User: A tryptophan on a loop stands out in this site on a gammaproteobacterial FkbM family methyltransferase.

The target: MENNTSRECDIYTTSDDCHYLLTSGPDYISVRLRNGEVWEAFTVDTCKKLTEDINSAVLIDIGANLGAWSVPMSKHISKKNGTVYSYEPQRQVYNQLCGNIFLNKITNCFTYNLAIGEHNGEIDVPVLDAFADANLGALSLDADILKEQRATLPEKTVKVQINTLDSLNLPLAHLVKIDVEGMELEVLTGGKQWLIKSGYPYILFEAWGDYMKSTIEKKKKILTLLKDELGYEVLEIGELYIAQHSENPGPKVFSTENGYKIKKETIMYGMDFLSM

The starting minibinder: GAKKDEVLREIFREYQSEMREIKYEARAELEEVGEDDGEERQKIILEMKKKAYEARHEFEDKLEKEKKN

Here is the predicted structure of the unmutated complex.
């Protein structure tokens, strides 16, 4: 990627009154946010509905990127004294995340520049340029995916700390969002005990699995881990997956012929994202 | 009412169908490209993801418009 484009940075506000420090770069998330649009609006809305009645909710954002999920969710759960923990291994993007948390005056979101996976130690992470690279969040760190893509990696890497979720001494969580571009299995594997101890929090993740052999195989392993080992029910909406568990007392998402509904114990909602 | 539910059902069905089609086409293209052509394989994957993000945006926009109706 040539580094000849304008290196401008400015503040933009989205329709949900969230503020973002964004580069002039061609990154898809940045382009959408600069237009005032909410990124992942369906996912954010679903997470809000699942957590709106939880006092002191604990949410985990793994692969937080520039904070397009962490910012609105932190504002949402702050109303009931909730906390967000956010993890982003890409240094420049992590700097944006921190800036966006500060810019929005958020005090209940804790950010960490480290990767989450199946071991403790260090990993090599490619150095990307937030001002120039078009797909900052699209580069997989999974060796088998990279090999099948025949991708050319950037020459420069930096070492970044990696931890398992089990090793972080996190409070027990109510919801975990995972978007780590092909490393979801490793995140879940390293967090099995903490997920059980938390009482099987909701897990929302993206899995881009149907276009290559390695990604298909990895998605099958993710679903086997969630369904067969941990006992989750998993729903698929496009590339979004919602894992929920019968031992979690919170509301459940139900598949219907018209889409999905969220049923709460004390309130029967109709189609919260279809009819309401 | 019933007409709004039918519109919403069609929005979800179209999104799911479009996502399957986008991924199937990318898989077919990747299967036809030579093993040594990493640049073309990467181009196919990036275009697939671009189409998928555009489909998601359209889906979200249609849902938002129906909430206002």
């Amino acid at each position: 990627m040539e580094n000849n484009t304008s290196r401008e940075c400015d503040i933009y506000t989205t329709s949900d009154d969230c503020h973002y420090l964004l580069t002039s770069g061609p990154d898809y998330i940045s382009v959408r946010l600069r237009n005032g649009e909410v990124w992942e609006a369906f996912t954010v809305d679903t997470c809000k509905k699942l957590t709106e009645d939880i006092n002191s909710a604990v949410l985990i954002d793994i692969g937080a990127n520039l904070g397009a999920w962490s910012v609105p969710m932190s504002k949402h759960i702050s109303k009931k004294n909730g906390t967000v923990y956010s993890y982003e291994p890409q240094r420049q993007v992590y700097n944006q995340l921190c800036g966006n948390i500060f810019l929005n005056k958020i005090t209940n979101c804790f950010t960490y520049n480290l990767a989450i996976g199946e071991h403790n130690g260090e990993i090599d992470v490619p150095v990307l340029d937030a001002f120039a690279d078009a797909n900052l969040g699209a580069l997989s760190l999974d060796a088998d995916i990279l090999k099948e893509q025949r991708a050319t990696l950037p020459e420069k890497t930096v070492k970044v700390q990696i931890n398992t979720l089990d090793s972080l001494n996190l409070p027990l969580a109510h919801l975990v969002k995972i978007d780590v571009e092909g490393m979801e299995l490793e995140v879940l594997t390293g967090g099995k005990q903490w997920l059980i101890k938390s009482g099987y929090p909701y897990i929302l993740f993206e899995a881009w699995g149907d276009y290559m052999k390695s990604t298909i195989e990895k998605k099958k392993k993710i679903l086997t881990l969630l369904k067969d080992e941990l006992g989750y029910e998993v729903l698929e909406i496009g590339e979004l997956y919602i894992a929920q568990h019968s031992e979690n007392p919170g509301p459940k998402v139900f598949s219907t012929e018209n889409g999905y509904k969220i049923k709460k114990e004390t309130i029967m909602y109709g189609m919260d994202f279809l009819s309401m | 009412g019933a007409k709004k539910d039918e519109v919403l059902r069609e929005i979800f069905r179209e999104y799911q169908s479009e996502m399957r089609e986008i991924k199937y086409e990318a898989r077919a293209e990747l299967e036809e490209v030579g093993e040594d052509d990493g640049e073309e394989r990467q181009k196919i994957i990036l275009e697939m993801k671009k189409k998928a993000y555009e489909a998601r945006h359209e889906f979200e926009d249609k849902l938002e418009k129906e909430k206002k109706n």

How do they meet?

Expert: Two binder helices lie across target Trp208, Phe42 and several acidic residues. Every structure and outcome here is computed, not measured.

User: Binder Leu8 rests against target Leu274 and Ser275. Is binding better after leucine 8 to valine, or not?

Expert: Not better; predicted binding is about unchanged, so the parent sequence stays. Valine only grazes target Asn258, suggesting that the lost contacts matter little.

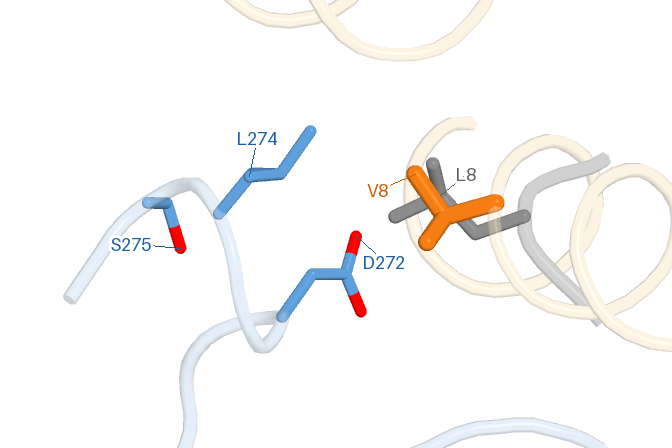
Leucine 8 to valine near target Leu274 and Ser275, with the old side chain gray, the new orange and target residues blue. Each close-up shows one of several predicted models, with close polar atoms joined by dashes; the description keeps to bonds found in a majority of the models.

User: Binder Arg9 hydrogen-bonds to target Asn258, and Ala52 touches target Trp208. Tell me what arginine 9 to glycine plus alanine 52 to lysine does to affinity.

Expert: Raises it, as modelled, and both are kept. Gly9 bonds backbone to backbone with Asn258, binder Arg13 reaches target Glu257's backbone, and Lys52 forms a salt bridge with target Glu239. Closer approach and charge pairing may both help, but their effects cannot be separated.

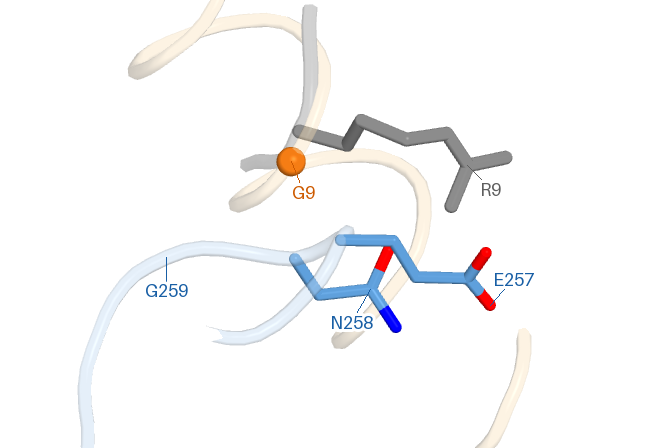
Arginine 9 to glycine beside target Glu257, Asn258 and Gly259.

User: Binder Glu54 touches target Tyr28. Does the binder bind better with glutamate 54 to aspartate?

Expert: No, about the same in the prediction, so Glu54 stays. Aspartate hydrogen-bonds to Tyr28 and pairs with target Arg32, without evident benefit.

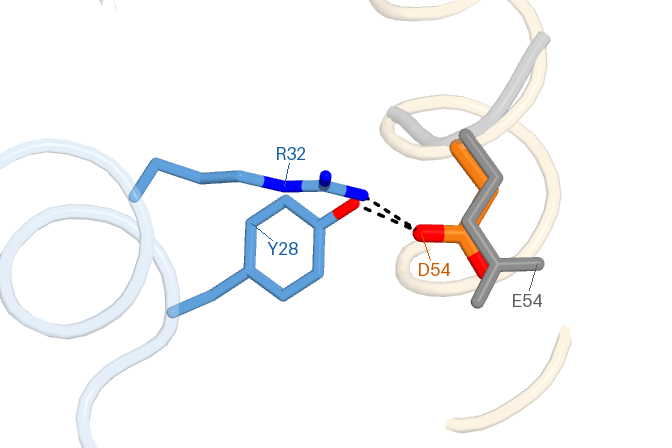
Glutamate 54 to aspartate near target Tyr28 and Arg32.

User: Binder Met19 contacts target Gly238 and Glu239. Binder Glu60 touches target Glu40 and bonds to the Ala41 and Phe42 backbone. Evaluate methionine 19 to isoleucine with glutamate 60 to aspartate: better, worse or equivalent?

Expert: A worse predicted binder, so the pair is dropped. Ile19 hardly reaches Glu239, while Asp60 keeps the backbone bonds but packs only against Ala41. Either loss of packing could be responsible.

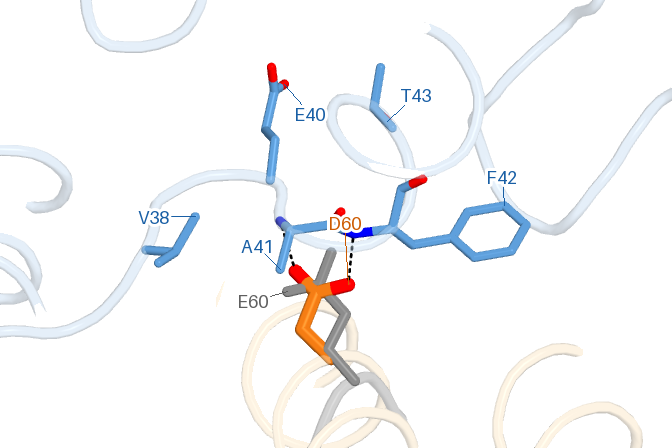
Glutamate 60 to aspartate beside target Glu40, Ala41 and Phe42.

User: Binder Asp36 brushes target Arg150, and Phe59 leans on target Phe42. Is binding better after aspartate 36 to phenylalanine and phenylalanine 59 to leucine?

Expert: It's predicted to be far worse, and neither is kept. The mutant has no reliable modelled placement, so contacts cannot show which substitution hurts.

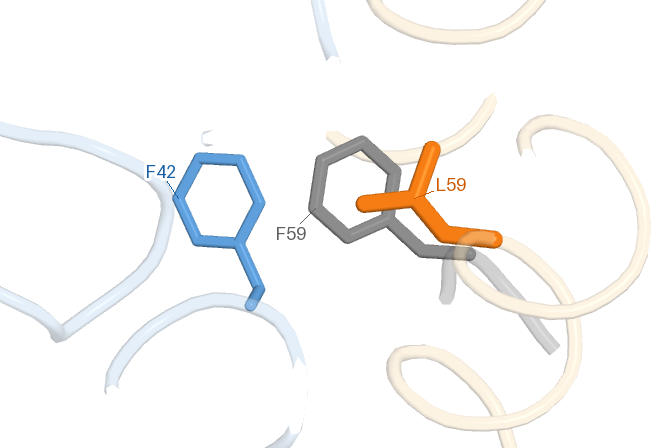
Phenylalanine 59 to leucine beside target Phe42.

User: Binder Phe12 sits among target Phe42, Ile237, Gly259 and Tyr260. What does phenylalanine 12 to tryptophan do to affinity?

Expert: Lowers it sharply in the model, so Phe12 stays. Tryptophan bonds to target Glu257's backbone but leaves Phe42, and binder Gly9, Arg13 and Gln16 each lose a hydrogen bond to the target backbone. The larger ring probably overfills the pocket.

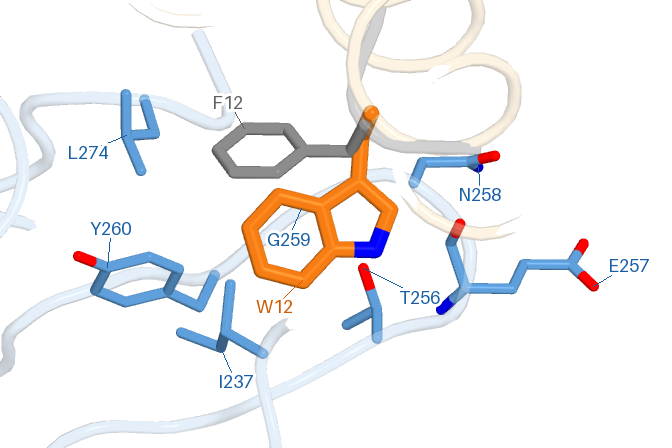
Phenylalanine 12 to tryptophan among target Ile237, Gly259 and Tyr260.

User: Binder Leu46 skims target Asn135. Does leucine 46 to isoleucine bind better?

Expert: No, predicted binding is about the same, and leucine stays. Isoleucine sits more snugly against Asn135, but the two similar hydrophobic side chains seem interchangeable here.

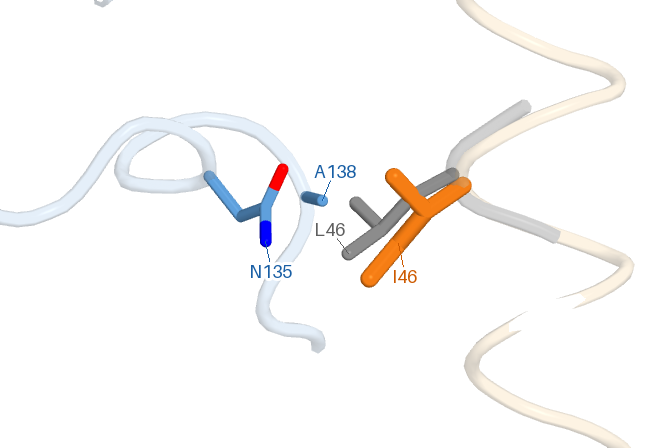
Leucine 46 to isoleucine near target Asn135 and Ala138.

User: Binder Leu63 lies against target Phe42. Evaluate leucine 63 to phenylalanine together with leucine 46 to asparagine, by target Asn135.

Expert: A far worse binder, computationally, so both leucines stay. No dependable complex emerges, leaving the damage unexplained.

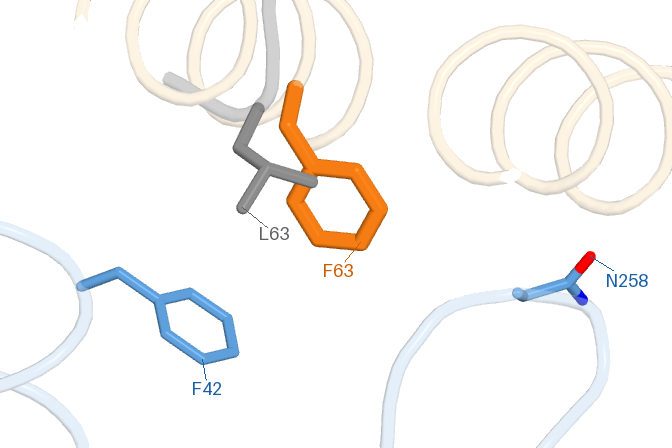
Leucine 63 to phenylalanine near target Phe42 and Asn258.

User: Binder His57 touches target Arg32 and hydrogen-bonds to target Glu37. Is binding better after histidine 57 to asparagine, or not?

Expert: Better, yes, as predicted, and this mutant becomes the parent sequence. Asn57 touches only Arg32, while binder Asp61 gains a salt bridge to that arginine and binder Arg56 settles against target Trp39. The smaller side chain may make room for its neighbours.

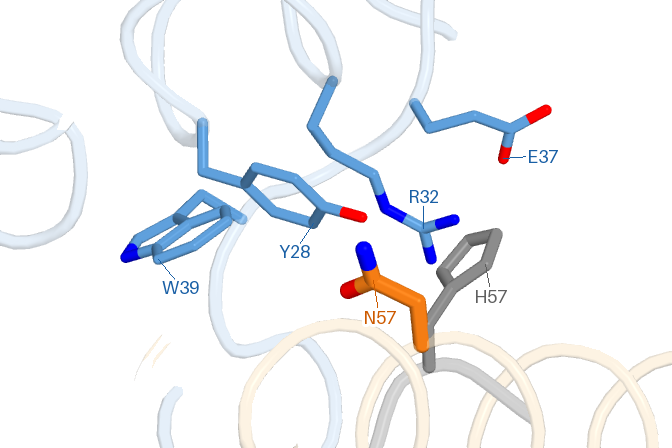
Histidine 57 to asparagine near target Arg32, Glu37 and Trp39.

User: Binder Tyr53 nestles against target Tyr28 and Trp39. Tell me what tyrosine 53 to leucine does to affinity.

Expert: Lowers predicted affinity greatly, so tyrosine stays. Leucine touches both rings, yet binder Arg13 and Gln16 lose bonds to the target backbone, and binder Met19 leaves target Trp208. Tyrosine's broad ring may seat the whole binder.

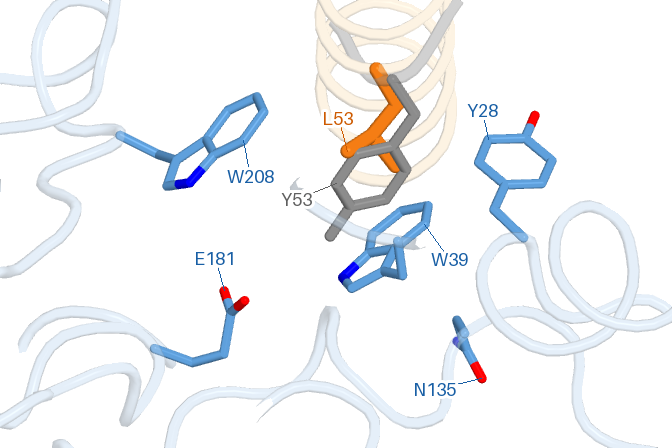
Tyrosine 53 to leucine beside target Tyr28 and Trp39.

User: Binder Leu63 still touches target Phe42. Does the binder bind better with leucine 63 to phenylalanine alone?

Expert: No, worse in the model, so it is dropped. The ring trades Phe42 for target Met276, and binder Gln16 loses its bond to target Glu236. Phenylalanine is probably too bulky for leucine's place.

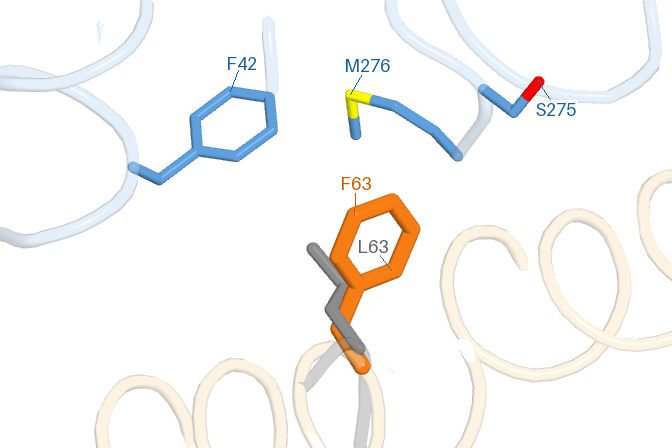
Leucine 63 to phenylalanine near target Phe42 and Met276.

User: Binder Ile45 contacts target Gln149 and Tyr211. Evaluate isoleucine 45 to asparagine: better, worse or equivalent?

Expert: Worse, by prediction, so Ile45 remains. Asparagine hydrogen-bonds to Tyr211, but binder Glu35 and Arg41 lose their bonds to target Arg150 and Glu148. Nonpolar packing seems to steady this end of the interface.

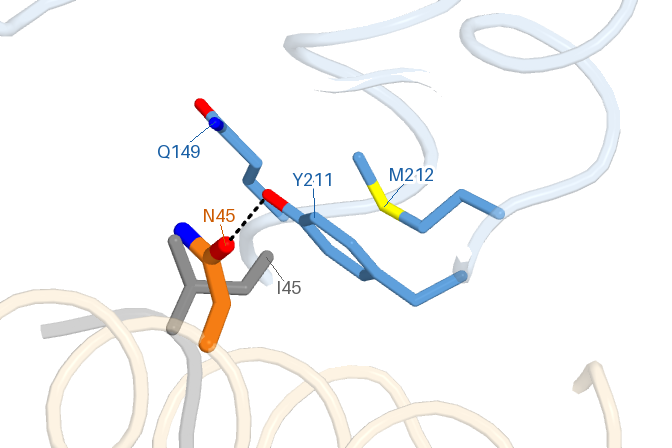
Isoleucine 45 to asparagine near target Gln149 and Tyr211.

User: Binder Gly9 lightly touches target Asn258 in this parent sequence. Is binding better after glycine 9 to aspartate?

Expert: It's predicted to be worse, and glycine stays. Aspartate presses against Asn258, and binder Arg13 loses target Glu257. A side chain here may hold the helix away from the loop.

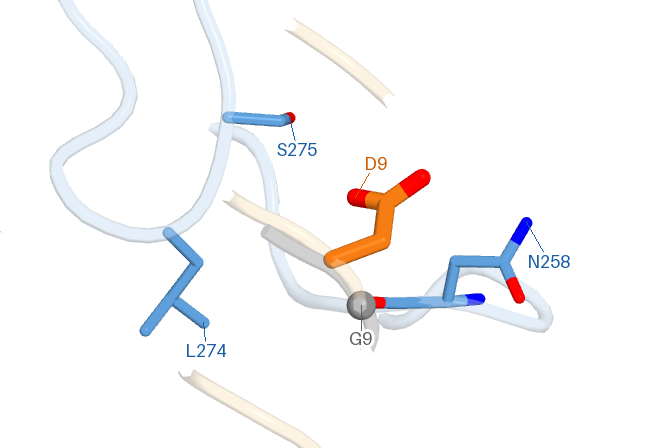
Glycine 9 to aspartate near target Asn258.

User: Binder Glu60 now pairs with target Arg32, besides contacting target Glu40, Ala41 and Phe42. What does glutamate 60 to aspartate alone do to affinity?

Expert: Raises it in the prediction, and it is carried forward. Asp60 gives up the salt bridge and some packing but keeps the bonds to the Ala41 and Phe42 backbone, which a shorter side chain may hold more firmly. The earlier pair's setback could therefore lie with Ile19, although the parent sequence differs too.

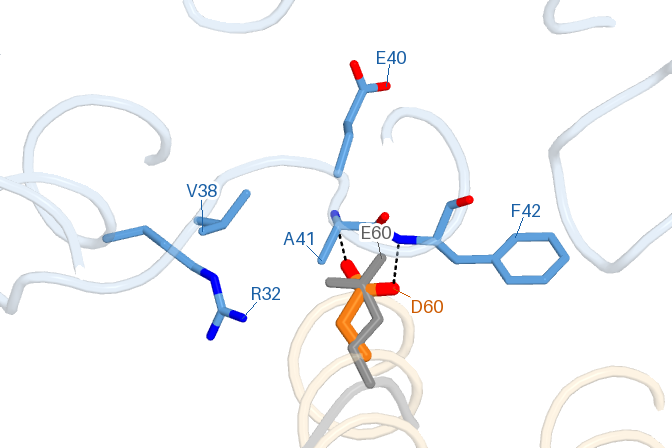
Glutamate 60 to aspartate near target Arg32, Ala41 and Phe42.

User: Binder Glu6 grazes target Asn258, and Asn57 touches target Arg32. Does the binder bind better with glutamate 6 to lysine and asparagine 57 to phenylalanine?

Expert: No, far worse as modelled, and neither is kept. Lys6 finds no lasting partner, Phe57 adds contact with target Trp39, and binder Met19 and Ile22 leave target Trp208. Bulk at 57 may shift the binder, but Lys6 could share the blame.

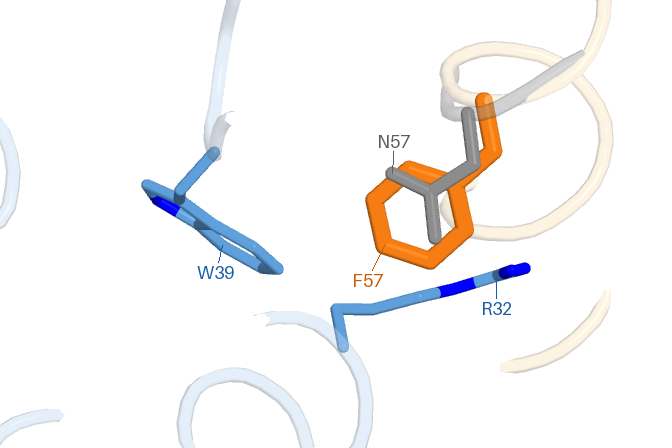
Asparagine 57 to phenylalanine beside target Arg32 and Trp39.

User: Binder Gly9 now bonds backbone to backbone with target Asn258. Evaluate glycine 9 to tyrosine.

Expert: A worse predicted binder, so Gly9 stays. Tyrosine lies against Asn258, while binder Arg13, Gln16 and Met19 each lose a hydrogen bond. Arginine, aspartate and tyrosine at 9 all lack Arg13's bond to target Glu257, suggesting that this spot needs space.

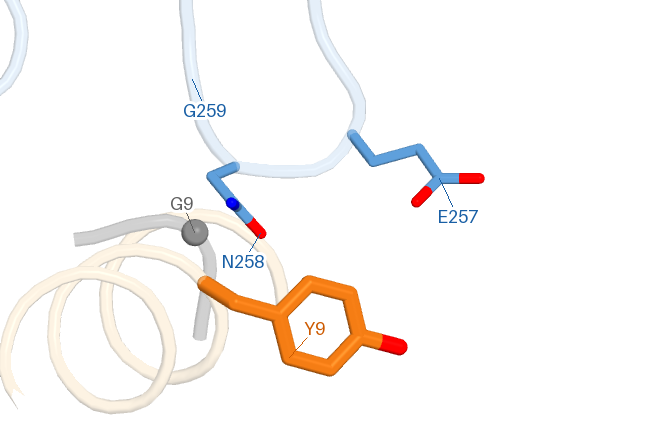
Glycine 9 to tyrosine beside target Glu257, Asn258 and Gly259.

User: Binder Glu35's backbone bonds to target Arg150, while Arg56 touches target Trp39 and pairs with target Glu40 and Glu239. Is binding better after glutamate 35 to tyrosine and arginine 56 to histidine?

Expert: It's predicted to be far worse, so the parent sequence stands. Tyr35 keeps its bond and adds one to target Lys147, but His56 only brushes target Glu206, and binder Met19 and Ile22 leave target Trp208. The lost salt bridges are a plausible cause, though neither substitution is tested alone.

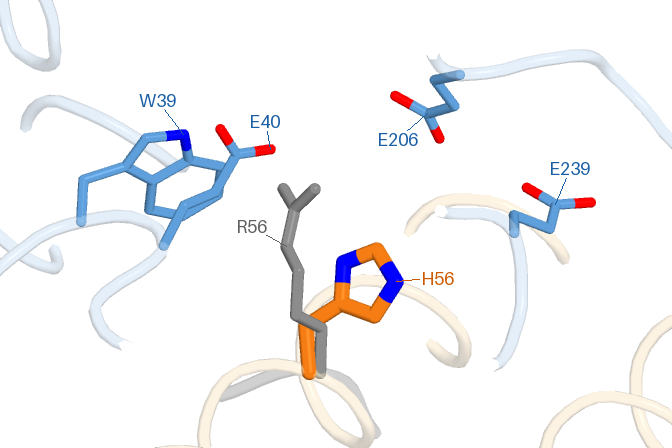
Arginine 56 to histidine among target Trp39, Glu40, Glu206 and Glu239.

User: Which design is best overall?

Expert: The one with Gly9, Lys52, Asn57 and Asp60, predicted to bind far better than the start.

Its sequence: GAKKDEVLGEIFREYQSEMREIKYEARAELEEVGEDDGEERQKIILEMKKKKYEARNEFDDKLEKEKKN

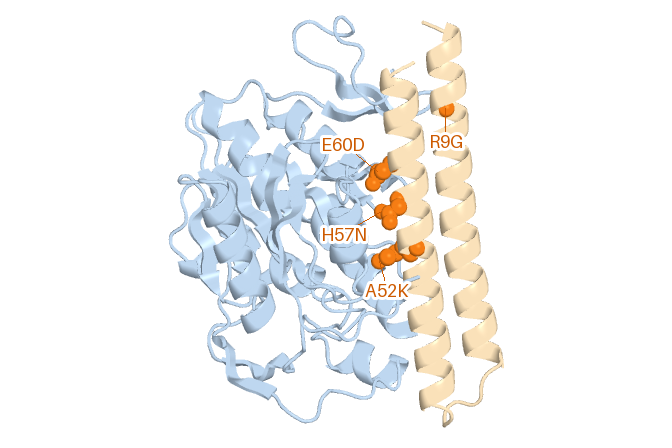
The final complex, with the target pale blue, the binder pale orange and substituted side chains as orange spheres.

User: What does this target want from a binder?

Expert: The predictions favor binder Phe12, Phe59 and Leu63 around target Phe42, Tyr53 against target Tyr28 and Trp39, Met19 against target Trp208, and nonpolar Ile45 by target Gln149. They favor long positive side chains, Lys52 and Arg56, facing target Glu40, Glu206 and Glu239, although neither is tested alone. Small residues suit three places: Gly9 by target Asn258, Asn57 by target Arg32, and Asp60 against the target's Ala41 and Phe42 backbone.

They disfavor extra bulk at binder positions 9, 12 and 63, leucine in place of the ring at 53, and polar asparagine at 45. Conservative substitutions at 8, 46 and 54 make little predicted difference.